# Side-chain chemistry at an antibody interface with a DUF551 protein

The target was a DUF551 domain-containing protein from Rodentibacter.

Target sequence: MTKENNGWISVEDRLPELDDDGTSESLLLYGSEVFSSHKFRFVGYFNGEEFLTSDSVEMKVTHWHLLPGYPKDED

Starting antibody Fv, numbered sequentially along each chain: VH: EVQLVESGGGLVKPGGSLKLSCAASGFTFRNRTMSWVRQTPEKRLEWVATILNDGSKKYYPDSVKGRFTISRDNAKNSLYLQMSSLRSEDTAMYYCARLRAGYGDNVYFDYWGQGTSVTVSS VL: EIVLTQSPALMAASPGEKVTITCSVSLSVDEDYLFWYQQKSETSPKPWIYGTSKLESGVPVRFSGSGSGTSYSLTISSMEAEDAATYYCQQLGDYTITFGGGTKLEIK

Folding the sequences together gives this model.
């Protein structure tokens, strides 16, 4: 297991922080559908027990990453 | 505390139908993938059906595909199994089970109910 | 189709003995998706070992799991009376779950 993996954080090393409502901010996640081994990147969140897509579909997740900051309007 | 309570089992003749229910409590039911697993009189465990937390996908082994339908009502915290064209080999204790799929590649049944008995006999 | 064959189907052990239960898989599986359950009389199965070798919370450290490919095992380093139970292995393939036939472990 590597701790430096293109900025990805393993769920075995550290879980996302939860805000006051008990869920994380939106995250970039690496994982798969519950019943599949085919992994891909997607946007979702952590609720303290499971990782879910933005539409709240349960997923299995091995790594997470913070989303980039919002883009600026001008150069 | 997680609780899963099955009901609706009974004695039914071959070719008959039966609908099982599972009442869930102690967790956010609408966020969790749920399954039915059965245990035969010979004590073999057999996976029967799985439904995603939002109901969008359902999975079955070939042995029950086309005869059994898993469904859920997230407003009532309830899971169902509609069984049709029942055969003697469907005789078993039927368990409602929660699938653990939080983080990592861990996909296994972390909580099981006490079961409801189904006997298919002429 | 993936078949899990457990061996032995039935065994007995004296307190303090080392116990090894095997699970042979007909096709190579991902060891991250190989699990074990313990079931005692009159109760539903309990998760016991996940990802081949990781112990579920509350499982005594005398239990261990190992394996890869087509061969997996559950080991008890020193048998205790409370370990008498039936043990099942399970695998997850893409869109399928299968169980081994079980190993009933009795105390002598």
């Amino acid at each position: 297991m590597t701790k430096e993996n293109n900025g990805w954080i393993s769920v075995e090393d550290r879980l996302p922080e939860l805000d006051d409502d008990g869920t994380s901010e939106s995250l970039l996640l690496y994982g798969s559908e519950v019943f599949s081994s085919h992994k891909f990147r997607f946007v979702g969140y952590f609720n303290g027990e499971e990782f879910l897509t933005s539409d709240s579909v349960e997923m299995k997740v091995t790594h997470w990453h913070l989303l980039p900051g919002y883009p600026k309007d001008e150069d | 505390e997680v609780q899963l309570v099955e009901s609706g089992g009974g004695l039914v003749k071959p070719g008959g139908s039966l609908k099982l229910s599972c009442a869930a409590s102690g967790f956010t039911f609408r966020n969790r993938t749920m399954s039915w697993v059965r245990q035969t009189p010979e004590k073999r465990l057999e996976w029967v059906a799985t439904i995603l937390n939002d109901g969008s996908k359902k999975y079955y082994p070939d042995s029950v595909k086309g005869r059994f339908t898993i469904s859920r009502d997230n407003a009532k915290n309830s899971l169902y199994l509609q069984m049709s064209s029942l055969r003697s080999e469907d005789t078993a204790m039927y368990y409602c089970a929660r699938l653990r799929a939080g983080y990592g590649d861990n996909v296994y049944f972390d909580y099981w109910g006490q079961g409801t008995s189904v006997t298919v006999s002429s | 189709e993936i078949v899990l064959t457990q061996s032995p189907a039935l065994m007995a052990a004296s307190p303090g003995e080392k116990v090894t239960i095997t699970c042979s898989v007909s096709l190579s599986v991902d060891e991250d998706y190989l699990f074990w359950y313990q079931q005692k009389s009159e109760t539903s199965p309990k998760p016991w070992i996940y990802g081949t070798s990781k112990l579920e919370s509350g499982v005594p450290v005398r239990f261990s799991g190992s394996g890869s490919g087509t061969s997996y095992s559950l080991t008890i380093s020193s048998m205790e009376a409370e370990d008498a139970a039936t043990y099942y292995c399970q695998q997850l393939g893409d869109y399928t779950i299968t169980f081994g036939g079980g190993t009933k472990l009795e105390i002598k």

All structures were computed, and every statement about binding rests on a prediction rather than a measurement.

## CDR-H3 and its neighbouring loops

Step 1 combined heavy G102T with light T96S. The glycine had grazed several target residues, including E49 and E50, and the threonine had brushed target F35. On this prediction, the pair would strengthen binding, and it became the template, the best design so far. Heavy T102 rested against E49 and E50 while light S96 stayed marginal, suggesting that the added side chain filled useful space.

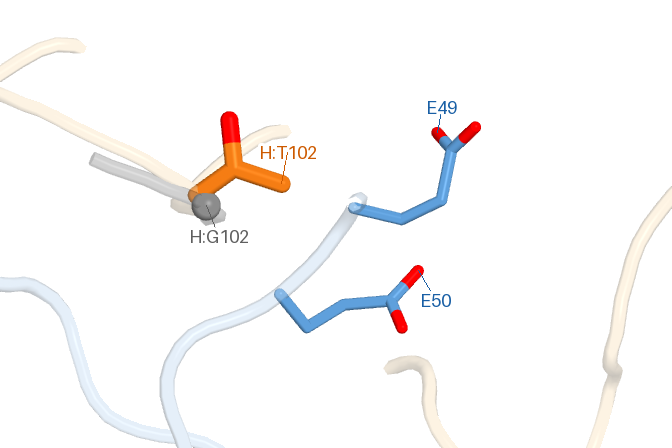
Heavy G102T near target E49 and E50, with the old side chain gray, the new one orange and target residues blue. Dashes in these pictures mark polar contacts in a single prediction; the text counts only contacts that most of the models share.

Step 2 introduced heavy A101L, where alanine met target V34, and light L92A, where leucine met F35. The pair was a predicted winner and was carried forward. Heavy L101 reached both V34 and E58, and heavy L52 also engaged V34. This larger nonpolar surface probably outweighed the losses, which included the light 92 contact and a backbone hydrogen bond from heavy G104 to target V61.

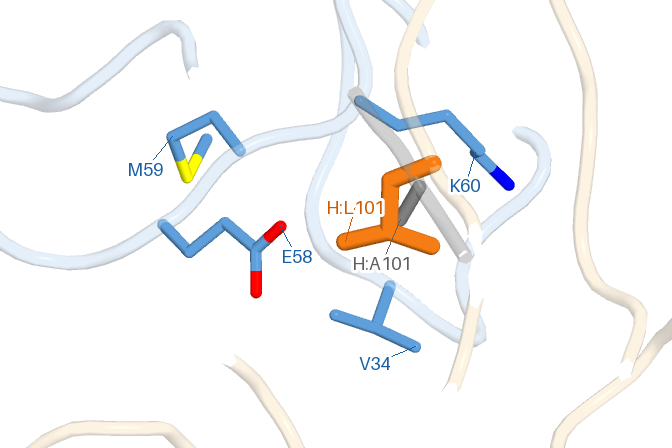
Heavy A101L beside target V34, E58, M59 and K60.

Step 3 made heavy N31Y and Y103G with light D32N and D94E. Heavy N31 had skimmed target N47, E50, L52 and E58, and Y103 had leaned on L15. Light D32 had no stable partner, and D94 grazed F35 and S37. The model suggested higher affinity, and all four substitutions entered the template. The broad ring of heavy Y31 covered N47, E50 and L52, while light E94 hydrogen-bonded to the side chain and backbone of S37. Either could have offset the lost L15 contact.

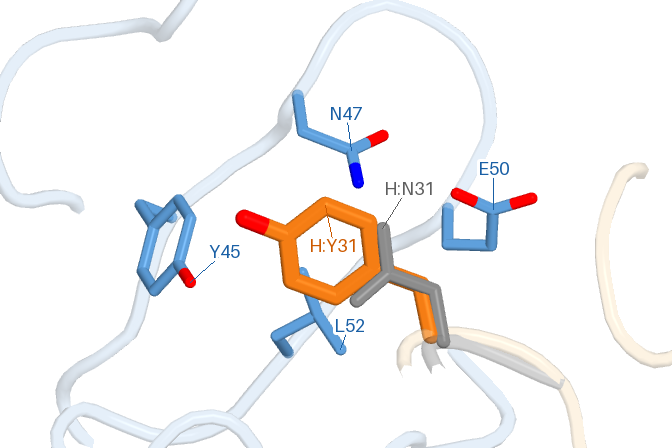
Heavy N31Y among target Y45, N47, E50 and L52.

## CDR-H2 and the nonpolar contacts

Step 4 paired heavy L52K with light Y33L, replacing a contact with target V34 and a hydrogen bond to K60. Predicted binding was about the same, so the template stood. Heavy K52 formed a salt bridge with target E33 as heavy K57 lost its own, apparently an exchange without net gain. Light L33 scarcely reached K60.

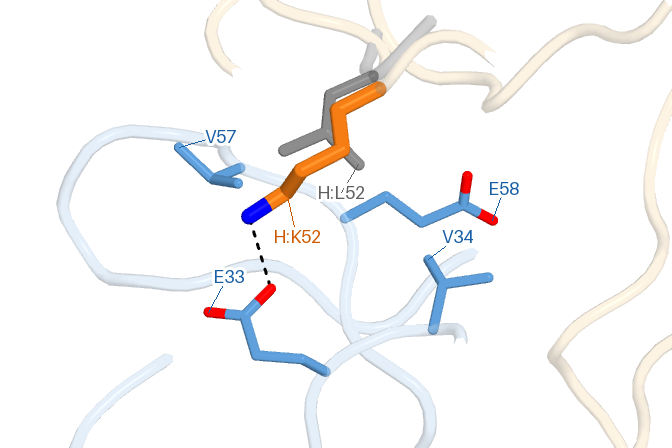
Heavy L52K near target E33, V34, V57 and E58.

Step 5 shortened four side chains through heavy L52G, L99A and L101S and light I97A. Heavy L52 had contacted target V34, L99 had grazed it, L101 had spanned V34, E58 and K60, and light I97 had met F35. This variant was a heavy loser in the prediction and was discarded. No reliable binding arrangement emerged, plausibly because so much nonpolar surface disappeared together.

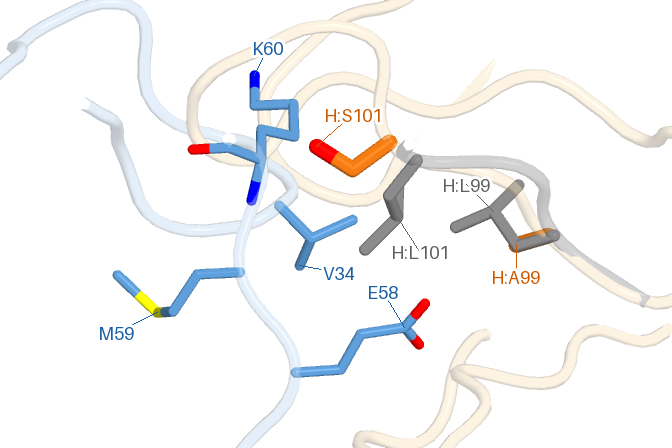
Heavy L101S and L99A, overlaid on the earlier design's pose, near target V34, E58, M59 and K60.

Step 6 tested heavy T50M and N53D. T50 had adjoined target F35, and N53 had hydrogen-bonded to the backbones of S56 and E58. The model put affinity far below the template's. M50 kept the F35 contact, but D53 lost the S56 bond. Aspartate lacks the donor group of asparagine and brings negative charge beside E58, a likely cost, although crowding by methionine could not be excluded.

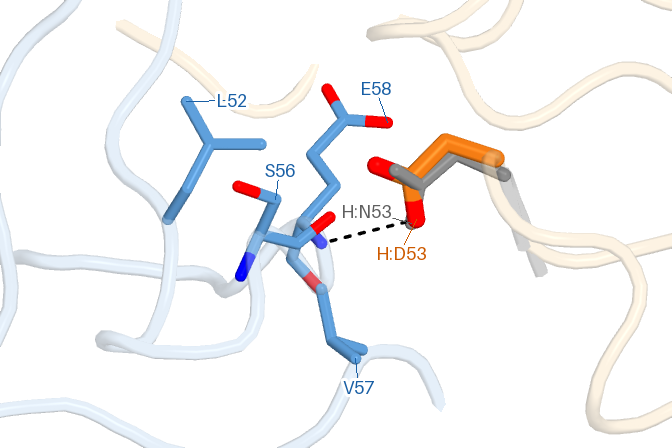
Heavy N53D beside target L52, S56, V57 and E58.

## CDR-H3 and the target's charged surface

Step 7 made heavy G104T and N106D. G104 had loosely bordered target V11 and K60 through T62, while N106 grazed K60. On this prediction, binding would weaken, and the template was kept. T104 gained a backbone hydrogen bond to target E12 and contact with T62, while D106 stayed marginal. The contacts did not explain the decline, but losing glycine may have strained the loop.

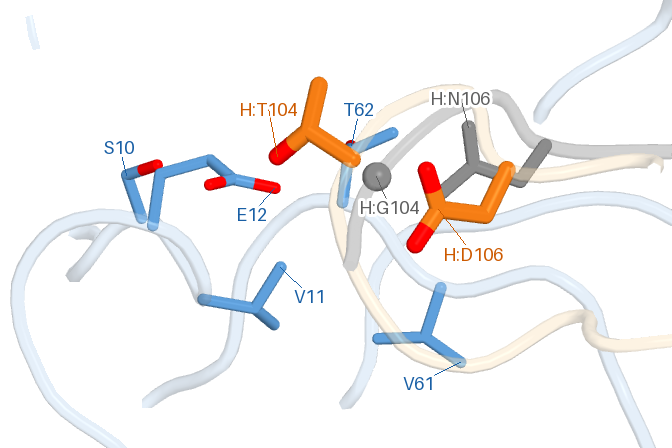
Heavy G104T and N106D near target V11, E12, V61 and T62.

Step 8 introduced heavy L101R, at the leucine spanning target V34, E58 and K60, and heavy V107E, at a valine touching K60. The pair was a predicted loser by a wide margin and was dropped. E107 gained a salt bridge with K60 and a hydrogen bond to the F35 backbone, but R101 found no lasting partner. The new polar bonds apparently could not replace the leucine's packing.

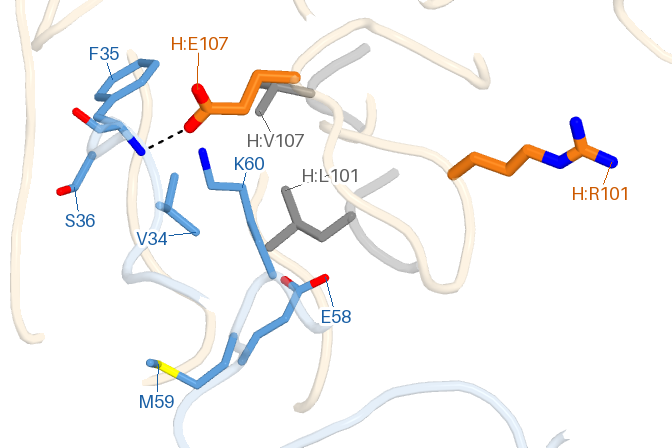
Heavy V107E and L101R near target V34, F35, E58 and K60.

Step 9 combined heavy T102R with N106D, replacing residues that rested against target E50 and grazed K60, respectively. The model suggested lower affinity than the template's. R102 formed a salt bridge with target E49 and reached F51, whereas D106 had no persistent contact. Because N106D also appeared in step 7, it might have contributed to both declines.

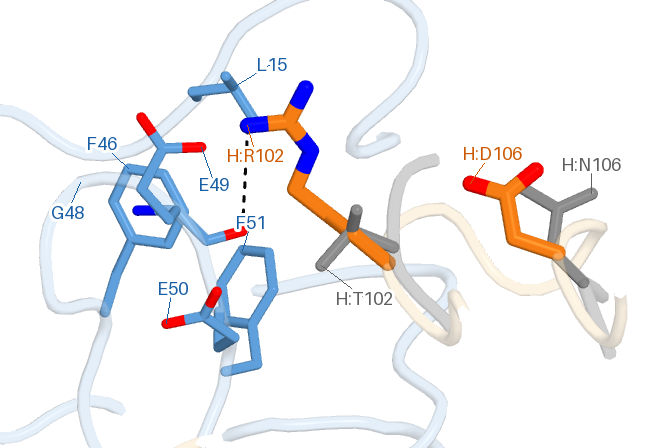
Heavy T102R and N106D, with target F46, E49, E50 and F51.

Step 10 made heavy N53R and T102K, at the asparagine bonded to target S56 and E58 and the threonine beside E50. Binding was predicted to be much weaker, and the variant was rejected. It could not be placed reliably on the target. With step 6, this suggested that heavy 53 needed a compact, neutral hydrogen-bond donor, although neither step isolated that position.

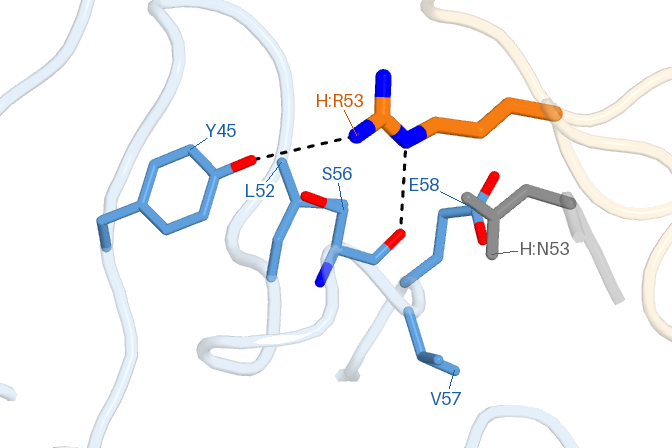
Heavy N53R near target Y45, S56, V57 and E58.

Step 11 paired heavy L101A, at the contact with target V34, E58 and K60, with light Y95K. The tyrosine had lain against F35 and shared a backbone hydrogen bond with it. The pair was a predicted loser against the template. Light K95 preserved both interactions, but heavy A101 only skimmed the leucine's partners. This mirrored step 2 and again pointed to the value of leucine.

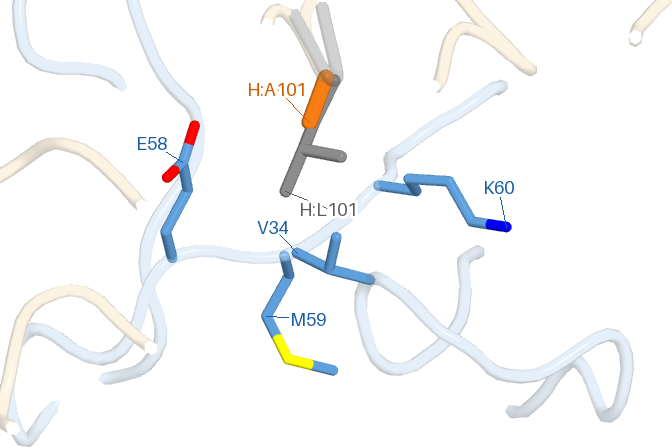
Heavy L101A beside target V34, E58, M59 and K60.

## The tip of CDR-H3 and the surrounding rim

Step 12 tested heavy Y59T and G104K. The tyrosine had covered target V34 and F35, and the glycine had loosely bordered V11 and K60 through T62. The model placed affinity far lower, leaving the template unchanged. T59 retained only F35, while K104 bonded to target E12 through its backbone without forming a salt bridge. Reduced aromatic coverage and a stiffer loop were both plausible causes.

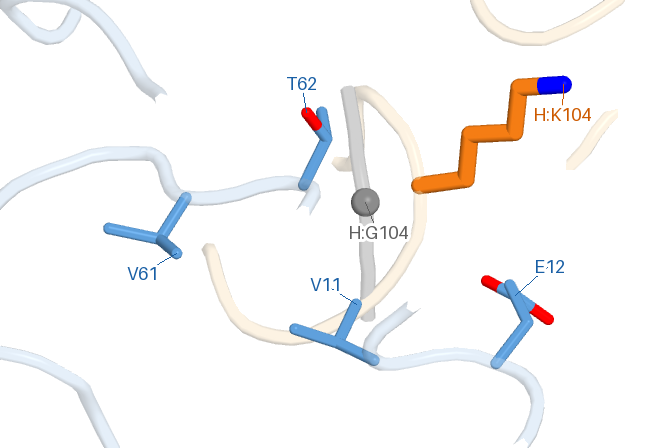
Heavy G104K near target V11, E12, V61 and T62.

Step 13 introduced heavy G103N and D105Q. G103 had grazed target V11 and E12, and D105 had formed a salt bridge with K39. On this prediction, binding would be weaker than the template's. N103 added no firm contact, and Q105 traded the salt bridge for contact with target T62. This step alone could not distinguish their effects.

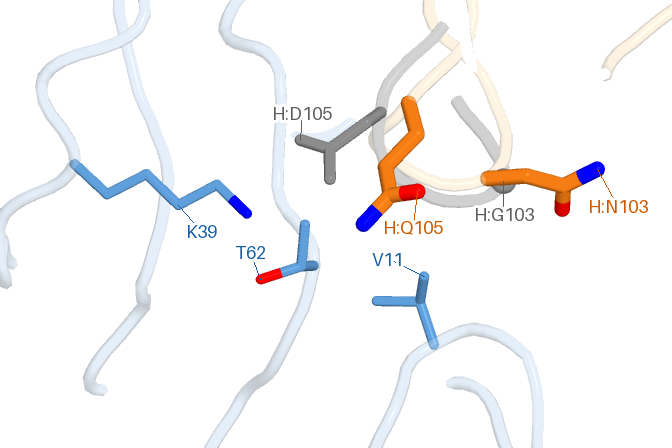
Heavy D105Q and G103N near target V11, K39 and T62.

Step 14 combined heavy D105Q, again at the salt bridge to target K39, with heavy L52I, at the V34 contact. The pair was predicted to be neutral and was not adopted. I52 still met V34, and Q105 again met T62. The salt bridge therefore seemed dispensable, making G103N the likelier cause of the preceding decline.

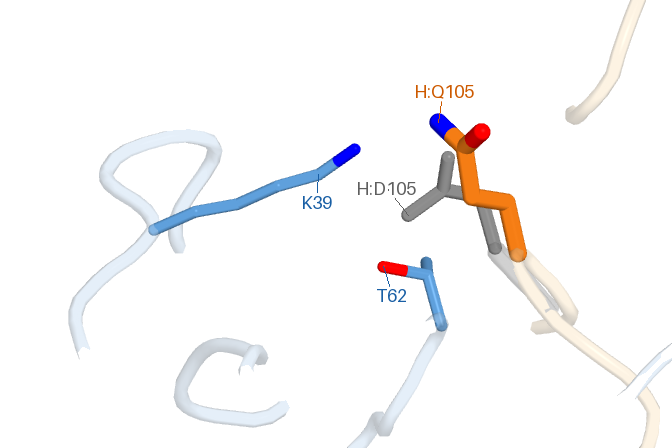
Heavy D105Q with target K39 and T62.

Step 15 made heavy L101Q and N106Y, at the leucine spanning target V34, E58 and K60 and the asparagine grazing K60. The model suggested reduced affinity, so the template remained. Q101 kept those partners and hydrogen-bonded to E58, while Y106 bonded to target E12. Burying a polar amide in place of leucine may have cost more than these bonds returned.

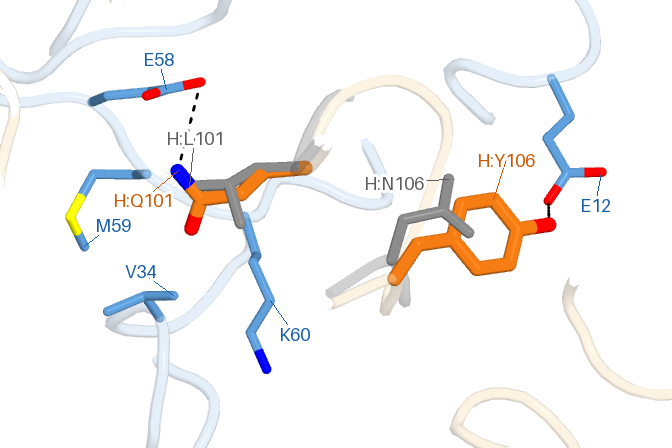
Heavy L101Q and N106Y near target E12, V34, E58 and K60.

Step 16 paired heavy G103V, at the glycine bordering target V11 and E12, with heavy V107W, at the K60 contact. Binding was predicted to weaken, and neither substitution was kept. W107 reached F35 and K60 and bonded to the V34 backbone, while V103 had no stable contact. As in step 13, a side chain at heavy 103 may have constrained the loop without supplying useful packing.

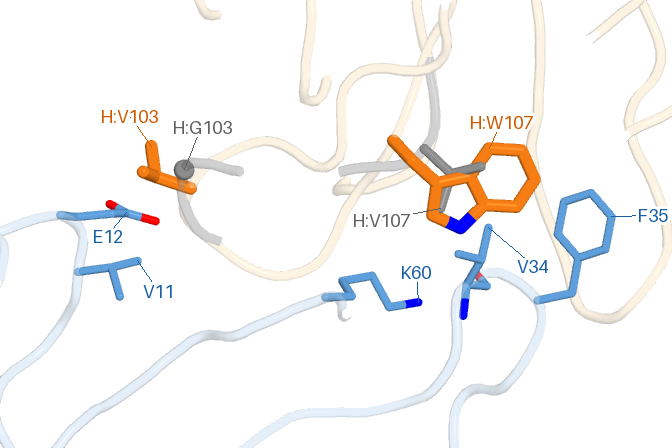
Heavy V107W and G103V near target V11, V34, F35 and K60.

Step 17 combined heavy Y31H and V107Y with light K54I and E94T. Heavy Y31 had covered target N47, E50 and L52, and V107 had touched K60. Light K54 had formed a salt bridge with E12, and E94 had bonded to S37. The set was a predicted loser and was discarded. Heavy H31 bonded to N47 but lost E50, Y107 added F35, and both light-chain interactions disappeared. The scattered losses probably outweighed the gains.

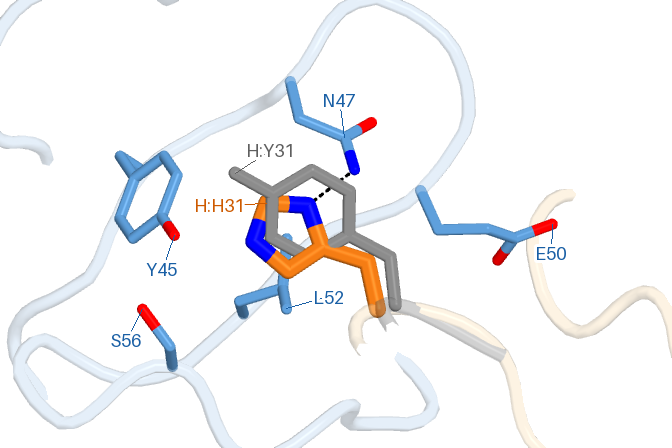
Heavy Y31H among target Y45, N47, E50 and L52.

## The interface as a whole

The best design was the template from step 3. It carried heavy N31Y, A101L, G102T and Y103G with light D32N, L92A, D94E and T96S. Its interface was modelled with confidence, and its predicted binding far exceeded that of the starting antibody.

Final sequence: VH: EVQLVESGGGLVKPGGSLKLSCAASGFTFRYRTMSWVRQTPEKRLEWVATILNDGSKKYYPDSVKGRFTISRDNAKNSLYLQMSSLRSEDTAMYYCARLRLTGGDNVYFDYWGQGTSVTVSS VL: EIVLTQSPALMAASPGEKVTITCSVSLSVDENYLFWYQQKSETSPKPWIYGTSKLESGVPVRFSGSGSGTSYSLTISSMEAEDAATYYCQQAGEYSITFGGGTKLEIK

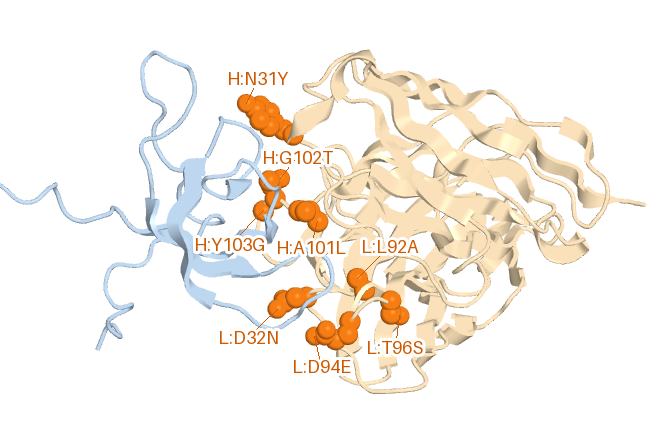
The final complex, with the target pale blue, the binder pale orange and side chains that differ from the start as orange spheres.

Although substitutions were always tested in combination, the predictions favored a largely nonpolar enclosure of target V34 and F35. Heavy W47, T50, Y59 and L101 and light Y95 and I97 supplied it, together with heavy 52, which tolerated isoleucine or lysine. Leucine at heavy 101 was the most consistent preference.

Around this core, the predictions favored heavy R32, T33 and a neutral N53 at target E58, with an aromatic heavy Y31 and a compact T102 near E50. Light E94 supplied hydrogen bonds to target S37. Glycines at heavy 103 and 104 and a small valine at 107 suited the remainder of CDR-H3.

The predictions disfavored stripping the nonpolar core, placing either charge at heavy 53, and replacing heavy L101 with a small or polar residue. New salt bridges and hydrogen bonds were unreliable guides, since they repeatedly appeared in variants expected to bind more weakly.